# Reading a Helical Binder Against a Zinc-Binding Protein

## How the starting design sits

The target is a zinc-binding protein from the TACK group of archaea. The binder is a 75-residue helical miniprotein. Structures and binding effects alike are computed by a structure prediction model, which scores the modelled interface; none is measured.

Target sequence: MKVKPKIGVVSCSGECCSLGTVSRVATRMVLEDLAFGETVTICLPLFLAGDSGERMFAEKFPTVAVDGCHKLCAKKAIEKYSGETAASVDVEELLDSWGEKPPASRRELNINDQAQSYRVAREIAREIEAVKEALDG

Starting design: NSKREDLVYFLLYILRRMVARGQDEKAVKELMKKAEKDPDIKKLIEEALELYKNGDDEEMLKRVEKFLEELKEEN

Predicted starting complex, target first:
Amino acid sequence: MKVKPKIGVVSCSGECCSLGTVSRVATRMVLEDLAFGETVTICLPLFLAGDSGERMFAEKFPTVAVDGCHKLCAKKAIEKYSGETAASVDVEELLDSWGEKPPASRRELNINDQAQSYRVAREIAREIEAVKEALDG
Amino acid sequence: NSKREDLVYFLLYILRRMVARGQDEKAVKELMKKAEKDPDIKKLIEEALELYKNGDDEEMLKRVEKFLEELKEEN
């Protein structure tokens, strides 16, 4: 019997633009719904403070970085201090490819913004499935 | 995915959350407004809400899941 690791999902912490909020909301939708029980997320402040266990996050869990924009801060942070990410999602790029605008408010998401965030969450879930399949190979 | 598929995926998420917490009736009403020009999805939401009121949570979710699968087969 193979024991498969949980998949890590780490989102952008940015509060300066709505893209960061979409990344965090979408990641929560993955954790609580789309990939419930199969995913785990990081405590970013503990990670940055240098906790040895938390610094092993990407070594323990194949990790999907979910960034709000093309700066890819979550991806870069994980790779700098822990290990390679197994996949990378760029919310800004996804929305651009769909011809969709980011939410108007940095923090208040109306129903359309929530639907948009769920569409992003479904893309994250697809990346998670691809990562899981790669582990089987 | 079509726009219709995306709407039904999100509806299903909202309904699962409503079963778990009982907090999303406002979100469902807002989704009804988004589906106003789609009589099939509007009818689906109405049927889902009736099943919810009757306590038939599992049947509600199955009905919406079936509709979603039928949409996916159309594409």

In the predicted complex, the binder's helix 1 does most of the work. Near its start, Asp6 forms salt bridges with the target's Arg119 and Arg122, and Tyr9 packs on Tyr118 and Arg122. In the middle, Phe10 rests on the target's Ile111, Gln114, Ala115 and Tyr118. Further along, Tyr13 and Arg16 reach target residues Met29, Glu32 and Asp33. Helix 2 adds a smaller contact: Glu30 and Leu31 pack on Ile111, and Lys34 hydrogen-bonds to Asn112. Each design below is compared with the current lead, which at first is this starting design.

## Helix 1 across the acidic and greasy patches

Rate R16M as a modification to the binder's binding. Arg16, on helix 1, makes a salt bridge with the target's Asp33 and a hydrogen bond to its Tyr118.

Result: Harmful, most likely, and by a wide margin; the lead stays. The model no longer places the binder with confidence, so there are no new contacts to read. Methionine is similar in length but has no charge, so the probable loss is the pairing with Asp33.

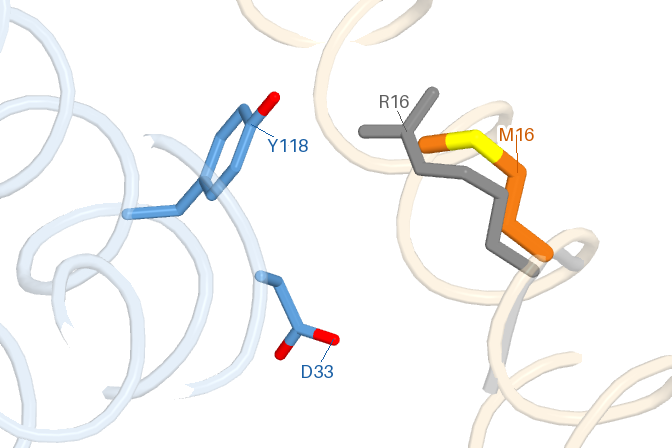
Close-up of R16M, with the old side chain in gray, the new one in orange and the target's Asp33 and Tyr118 in blue. The close-ups each come from a single predicted structure, whose polar contacts are dashed; the text counts only contacts that most of the models share.

What is N1V/Y13M/R16L likely to do to binding? Asn1, in the leading loop, has no steady target contact. Tyr13 packs on Met29, Asp33 and Tyr118 and hydrogen-bonds to Glu32. Arg16 holds Asp33 and Tyr118 as before.

Result: Likely diminish it, severely; the lead is unchanged. Again no trustworthy placement emerges. The design swaps two polar-tipped side chains for purely greasy ones beside acidic residues, a plausible cause, though the three changes cannot be separated here.

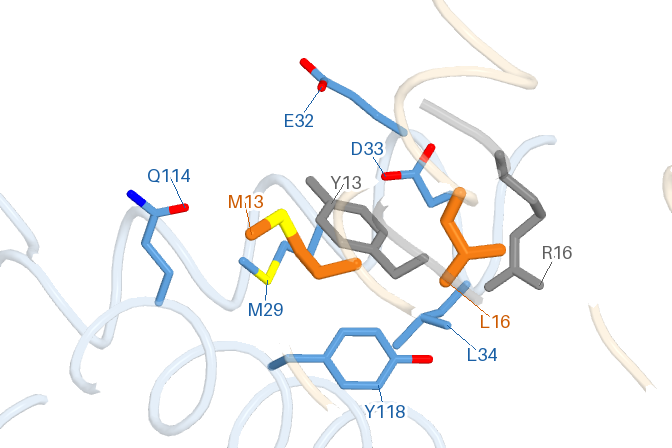
Close-up of Y13M and R16L, with the target's Met29, Glu32, Asp33, Leu34, Gln114 and Tyr118.

Would Y13I be a step backward for this binder? This design changes Tyr13 alone, with its packing on Met29, Asp33 and Tyr118 and its hydrogen bond to Glu32.

Result: Yes, predicted binding worsens greatly, and the lead stands. The model loses its confident pose. Isoleucine is greasy but smaller, with neither ring nor hydroxyl, so it probably cannot replace both the packing and the polar contact.

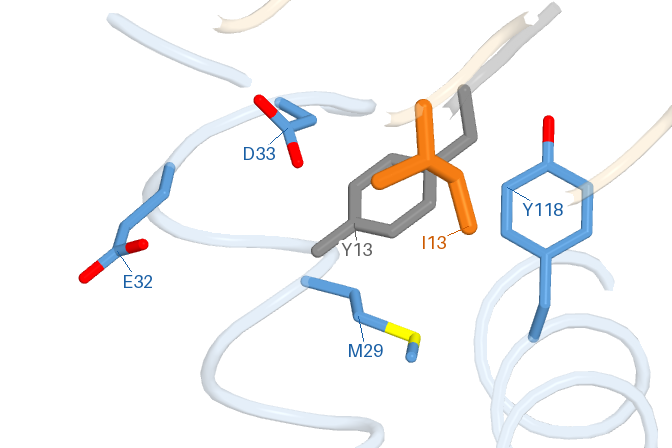
Close-up of Y13I, with the target's Met29, Glu32, Asp33 and Tyr118.

Does F10V help or hurt? Phe10 sits mid-helix, its ring against the target's Ile111, Gln114, Ala115 and Tyr118.

Result: Hurts, and the predicted drop is large; the lead is kept. No reliable pose remains. Valine is still hydrophobic, so the likely problem is size: it is too small to cover the surface that the ring covers.

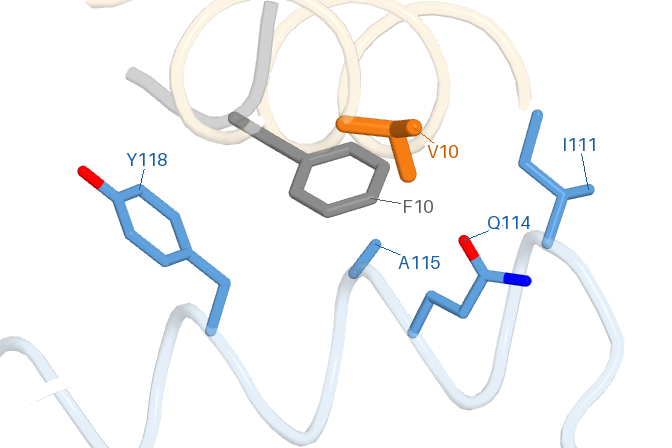
Close-up of F10V, with the target's Ile111, Gln114, Ala115 and Tyr118.

Choose one label for R16N: beneficial, detrimental, or neutral. Arg16 is again the residue bridging to Asp33 and hydrogen-bonding to Tyr118, and this time its replacement is polar.

Result: Detrimental, by prediction, and heavily so; the lead does not move. The binder has no confident placement. Asparagine can hydrogen-bond, but it is short and uncharged. Together with R16M, this suggests that neither length alone nor polarity alone is enough here.

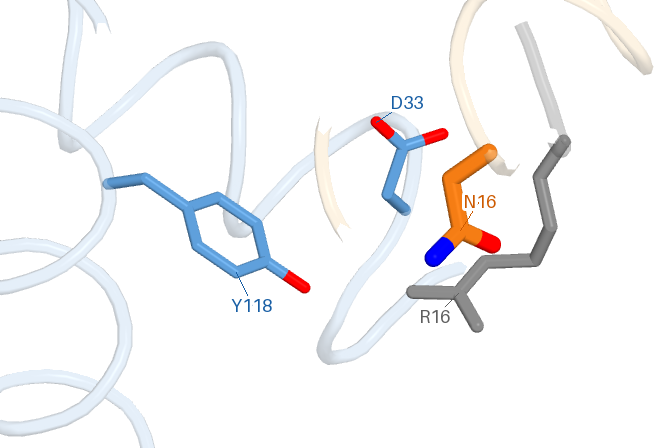
Close-up of R16N, with the target's Asp33 and Tyr118.

What happens to binding in the Y13R/R16M/R17Y variant? Tyr13 and Arg16 have the contacts already described, while Arg17 only grazes the target's Gln114. The design moves a positive charge from position 16 to position 13 and adds a tyrosine at 17.

Result: It likely goes down, a long way, so the lead remains. No dependable pose is found. Losing Arg16 is sufficient to explain this, since R16M fails alone; what the other two changes contribute is unknown.

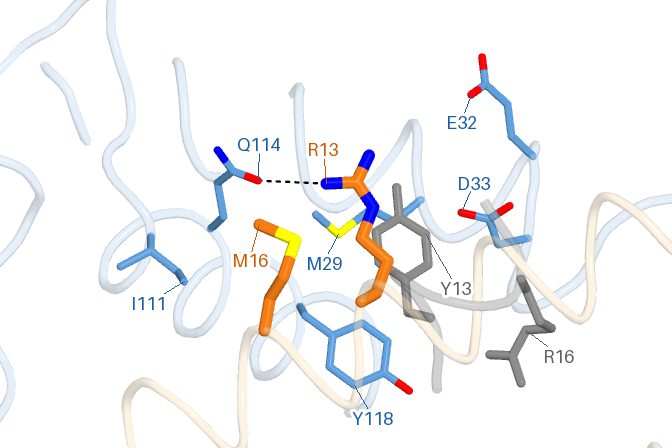
Close-up of Y13R and R16M, with the target's Met29, Glu32, Asp33, Ile111, Gln114 and Tyr118.

## The arginine end and helix 2

Rate D6A as a modification to the binder's binding. Asp6, near the start of helix 1, packs on the target's Arg119 and forms salt bridges with Arg119 and Arg122.

Result: Harmful, most likely, and strongly; the lead holds. The predicted pose falls apart. Alanine has no charge to offer two arginines, which probably accounts for the loss.

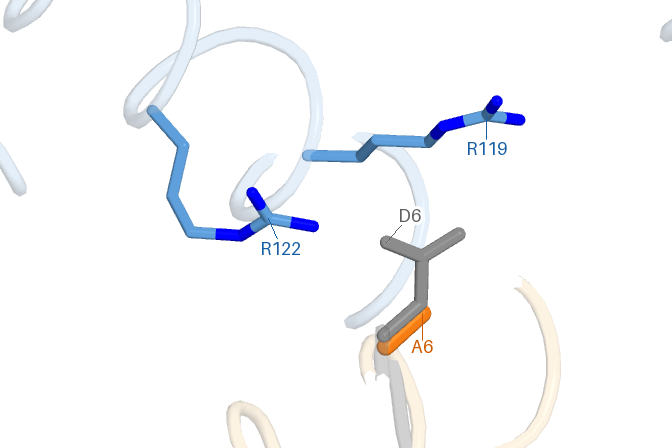
Close-up of D6A, the variant laid onto the earlier design's pose, with the target's Arg119 and Arg122.

What is K34E likely to do to binding? Lys34, on helix 2, makes one hydrogen bond to the target's Asn112. The change reverses its charge.

Result: Likely enhance it, clearly, and K34E becomes the current lead. Glu34 keeps a hydrogen bond to Asn112 and also packs on Ile111 and Asn112. Elsewhere, Asn1 now packs on Arg119, while Asp6 loses its salt bridge with Arg122. The closer fit of Glu34 is a reasonable explanation for the gain; neither target residue it touches is charged, so the sign of the charge does not obviously explain it.

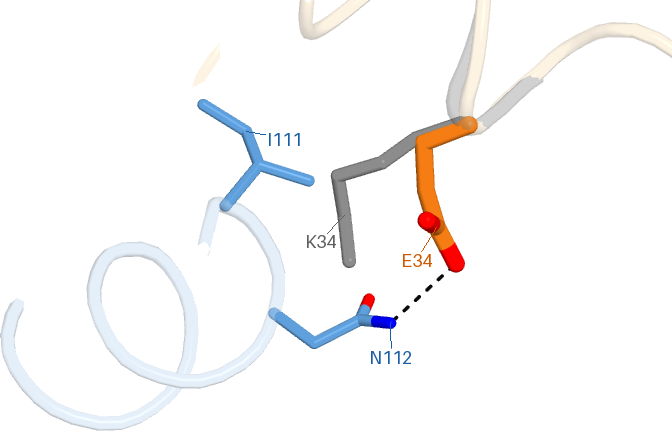
Close-up of K34E, the old binder laid onto the new pose, with the target's Ile111 and Asn112.

## Along helix 1 and over Ile111

Would L7I be a step backward for this binder? Leu7, on helix 1, has no steady contact with the target.

Result: No, more like standing still in the prediction, and the lead is not replaced. Ile7 makes no steady contact either. Asp6 regains its salt bridge with Arg122 and Arg17 gains one with Glu32, but Asn1 stops packing on Arg119. Swapping one greasy residue for another of equal size, away from the target, would be expected to matter little.

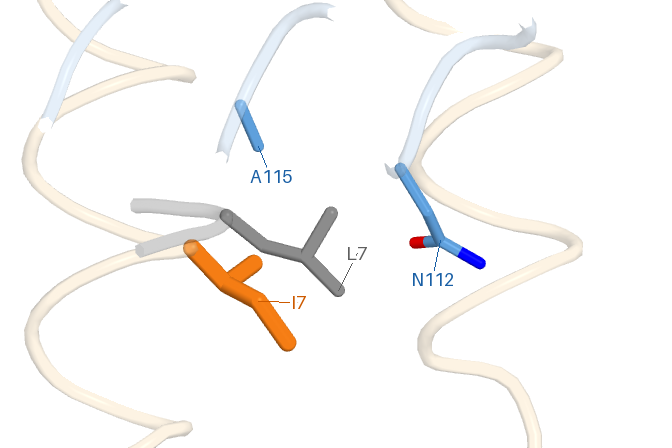
Close-up of L7I, with the target's Asn112 and Ala115.

Does A20R help or hurt? Ala20 lies near the end of helix 1 and makes no steady target contact, though the target's acidic patch is nearby.

Result: Helps, according to the model, by a clear step, and the current lead now carries A20R along with K34E. Arg20 forms a salt bridge with Asp33, and Phe10 adds packing on Met29. A positive charge beside an acidic residue is the likely source of the gain.

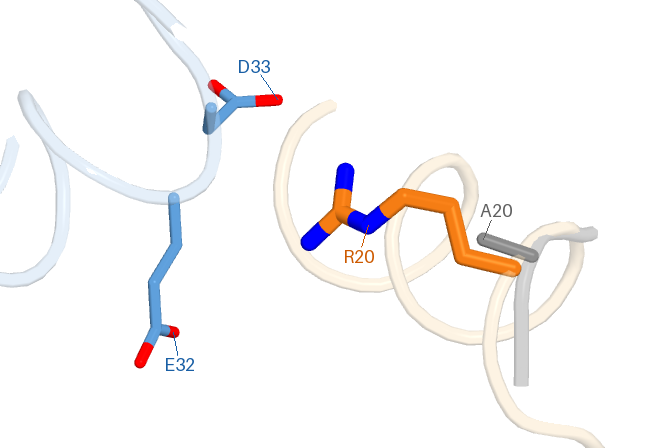
Close-up of A20R, with the target's Glu32 and Asp33.

Choose one label for E30R: beneficial, detrimental, or neutral. Glu30, on helix 2, packs on the target's Ile111, and the change reverses its charge.

Result: Neutral, by prediction; the lead is kept as it was. Arg30 packs on Ile111 just as Glu30 does. Since Ile111 is uncharged, it probably responds to the carbon stem of either side chain and little to the charge at its tip.

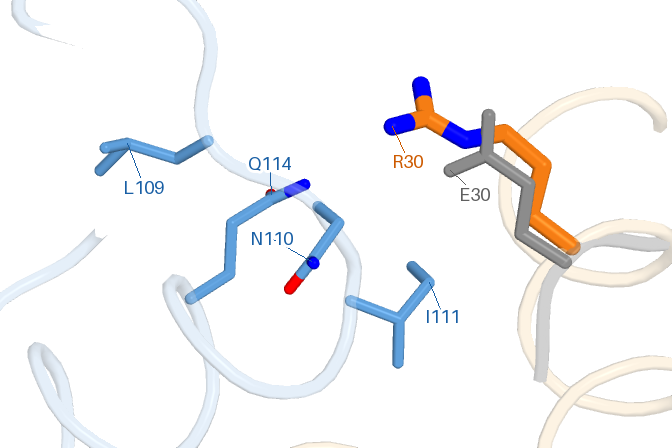
Close-up of E30R, with the target's Leu109, Asn110, Ile111 and Gln114.

What happens to binding in the F10W/R21A/L31Y variant? In the current lead, Phe10 packs on the target's Met29, Ile111, Gln114 and Ala115, Arg21 has a salt bridge with Glu32, and Leu31 packs on Ile111.

Result: It likely goes down, sharply, leaving the lead in place. The model has no confident pose to offer. Tryptophan may be too bulky for the space Phe10 fills, and alanine gives up a charge pair, but the design does not show which change is responsible.

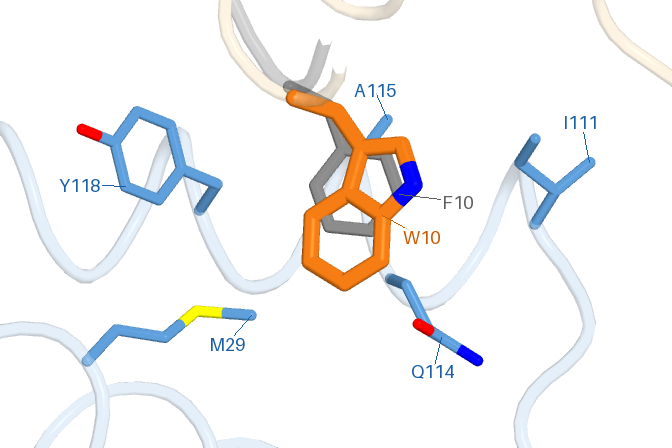
Close-up of F10W, with the target's Met29, Ile111, Gln114, Ala115 and Tyr118.

## The loop, the rims and the ends of the contact

Rate N1H/A27L/L31Y as a modification to the binder's binding. Asn1 packs on the target's Arg119, Ala27 on helix 2 has no steady contact, and Leu31 packs on Ile111.

Result: Beneficial, most likely, by a clear step, and all three changes join the current lead. His1 still packs on Arg119, Tyr31 still packs on Ile111, and Leu27 makes slight contact with Ile111 and Gln114. Larger side chains around Ile111 may help, but the three changes share the credit.

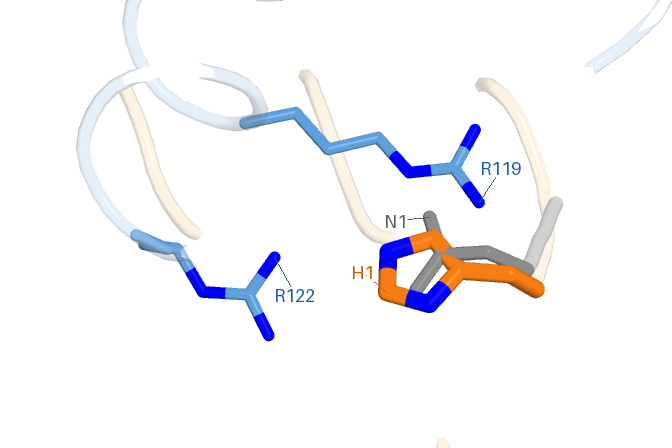
Close-up of N1H, with the target's Arg119 and Arg122.

What is R21F/E50R/E69Q likely to do to binding? Arg21 has its salt bridge with the target's Glu32, while Glu50 on helix 3 and Glu69 on helix 4 have no steady target contact.

Result: Likely nothing, so the lead stays. Phe21 only brushes Glu32 and Phe36, the other two remain clear of the target, and Glu34 loses its packing on Asn112. The salt bridge at position 21 seems dispensable here, unless one of the distant changes offsets its loss.

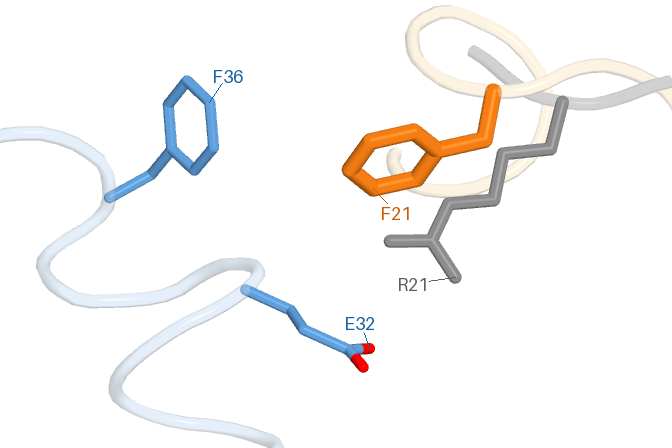
Close-up of R21F, with the target's Glu32 and Phe36.

Would Y9F/E30L/E34D be a step backward for this binder? Tyr9 packs on the target's Tyr118 and Arg122 and hydrogen-bonds to Arg122. Glu30 packs on Ile111. Glu34 packs on Ile111 and Asn112 and hydrogen-bonds to Asn112.

Result: Yes, predicted binding worsens by a large amount, and the lead survives. Phe9 keeps the packing but not the hydrogen bond, Leu30 has no steady contact, Asp34 scarcely meets Ile111, and Tyr31 loses its packing there. Aspartate is shorter than glutamate, which may explain the lost reach at 34; the blame cannot be divided further.

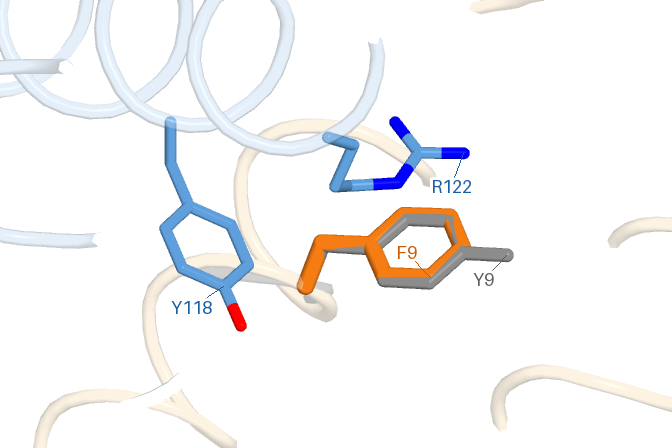
Close-up of Y9F, with the target's Tyr118 and Arg122.

Does D6Q/R20F/R21Y help or hurt? In the current lead, Asp6 lies close to the target's Glu100, which has the same charge. Arg20 pairs with Asp33, and Arg21 with Glu32.

Result: Hurts, plainly, in the model's estimate; the lead is retained. Gln6 hydrogen-bonds to Glu100 and packs on Arg119, and His1 gains a hydrogen bond to Arg122. Phe20 and Tyr21, however, make no steady contact. Losing two salt bridges on the acidic patch probably outweighs the gains at the other end, though the changes were not tested apart.

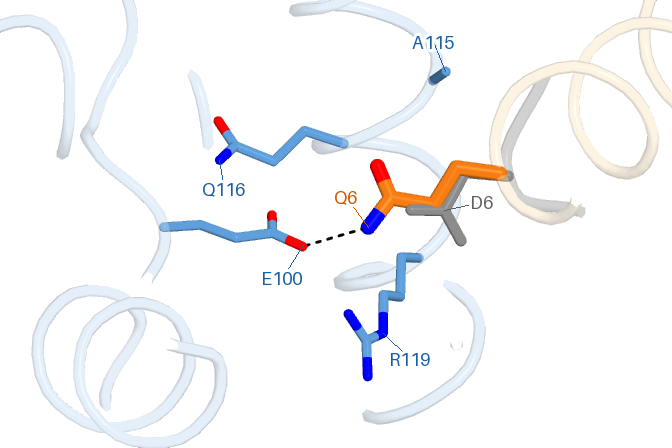
Close-up of D6Q, with the target's Glu100, Ala115, Gln116 and Arg119.

The best design overall is therefore the one carrying K34E, A20R and N1H/A27L/L31Y. It is predicted to bind far better than the starting design.

Final design: HSKREDLVYFLLYILRRMVRRGQDEKLVKEYMKEAEKDPDIKKLIEEALELYKNGDDEEMLKRVEKFLEELKEEN

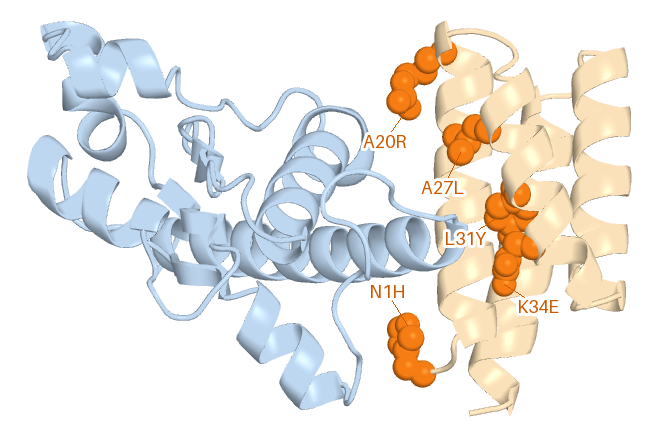
The whole final complex, with the target in pale blue, the binder in pale orange and the side chains that differ from the start as orange spheres.

## What this target wants from a binder

The predictions favor a helix that matches three neighboring patches. At the acidic patch, Glu32 and Asp33, they favor positive charge. Arg16 is the firmest case, since methionine and asparagine each fail there alone. Arg20 adds to it, while Arg21 looks more replaceable.

In the middle, they favor aromatic rings of the right size. Phe10 cannot shrink to valine, and tryptophan fails in company with other changes. Tyr13 cannot become isoleucine, and its methionine and arginine versions also fail, though only alongside changes at Arg16.

At the arginine end, Arg119 and Arg122, an acidic residue at position 6 is favored over alanine. Glutamine there remains unsettled, because it was tried only with other changes.

On helix 2, position 34 favors glutamate over lysine beside Ile111 and Asn112; aspartate appears only in a losing combination. Position 30 accepts glutamate or arginine equally, and Tyr31 belongs to a winning trio without proof of its own share.

What to avoid, as the predictions have it, is removing charge opposite Asp33 or the arginines, or trimming the central rings. Changes away from the contact, such as L7I, are expected to do little.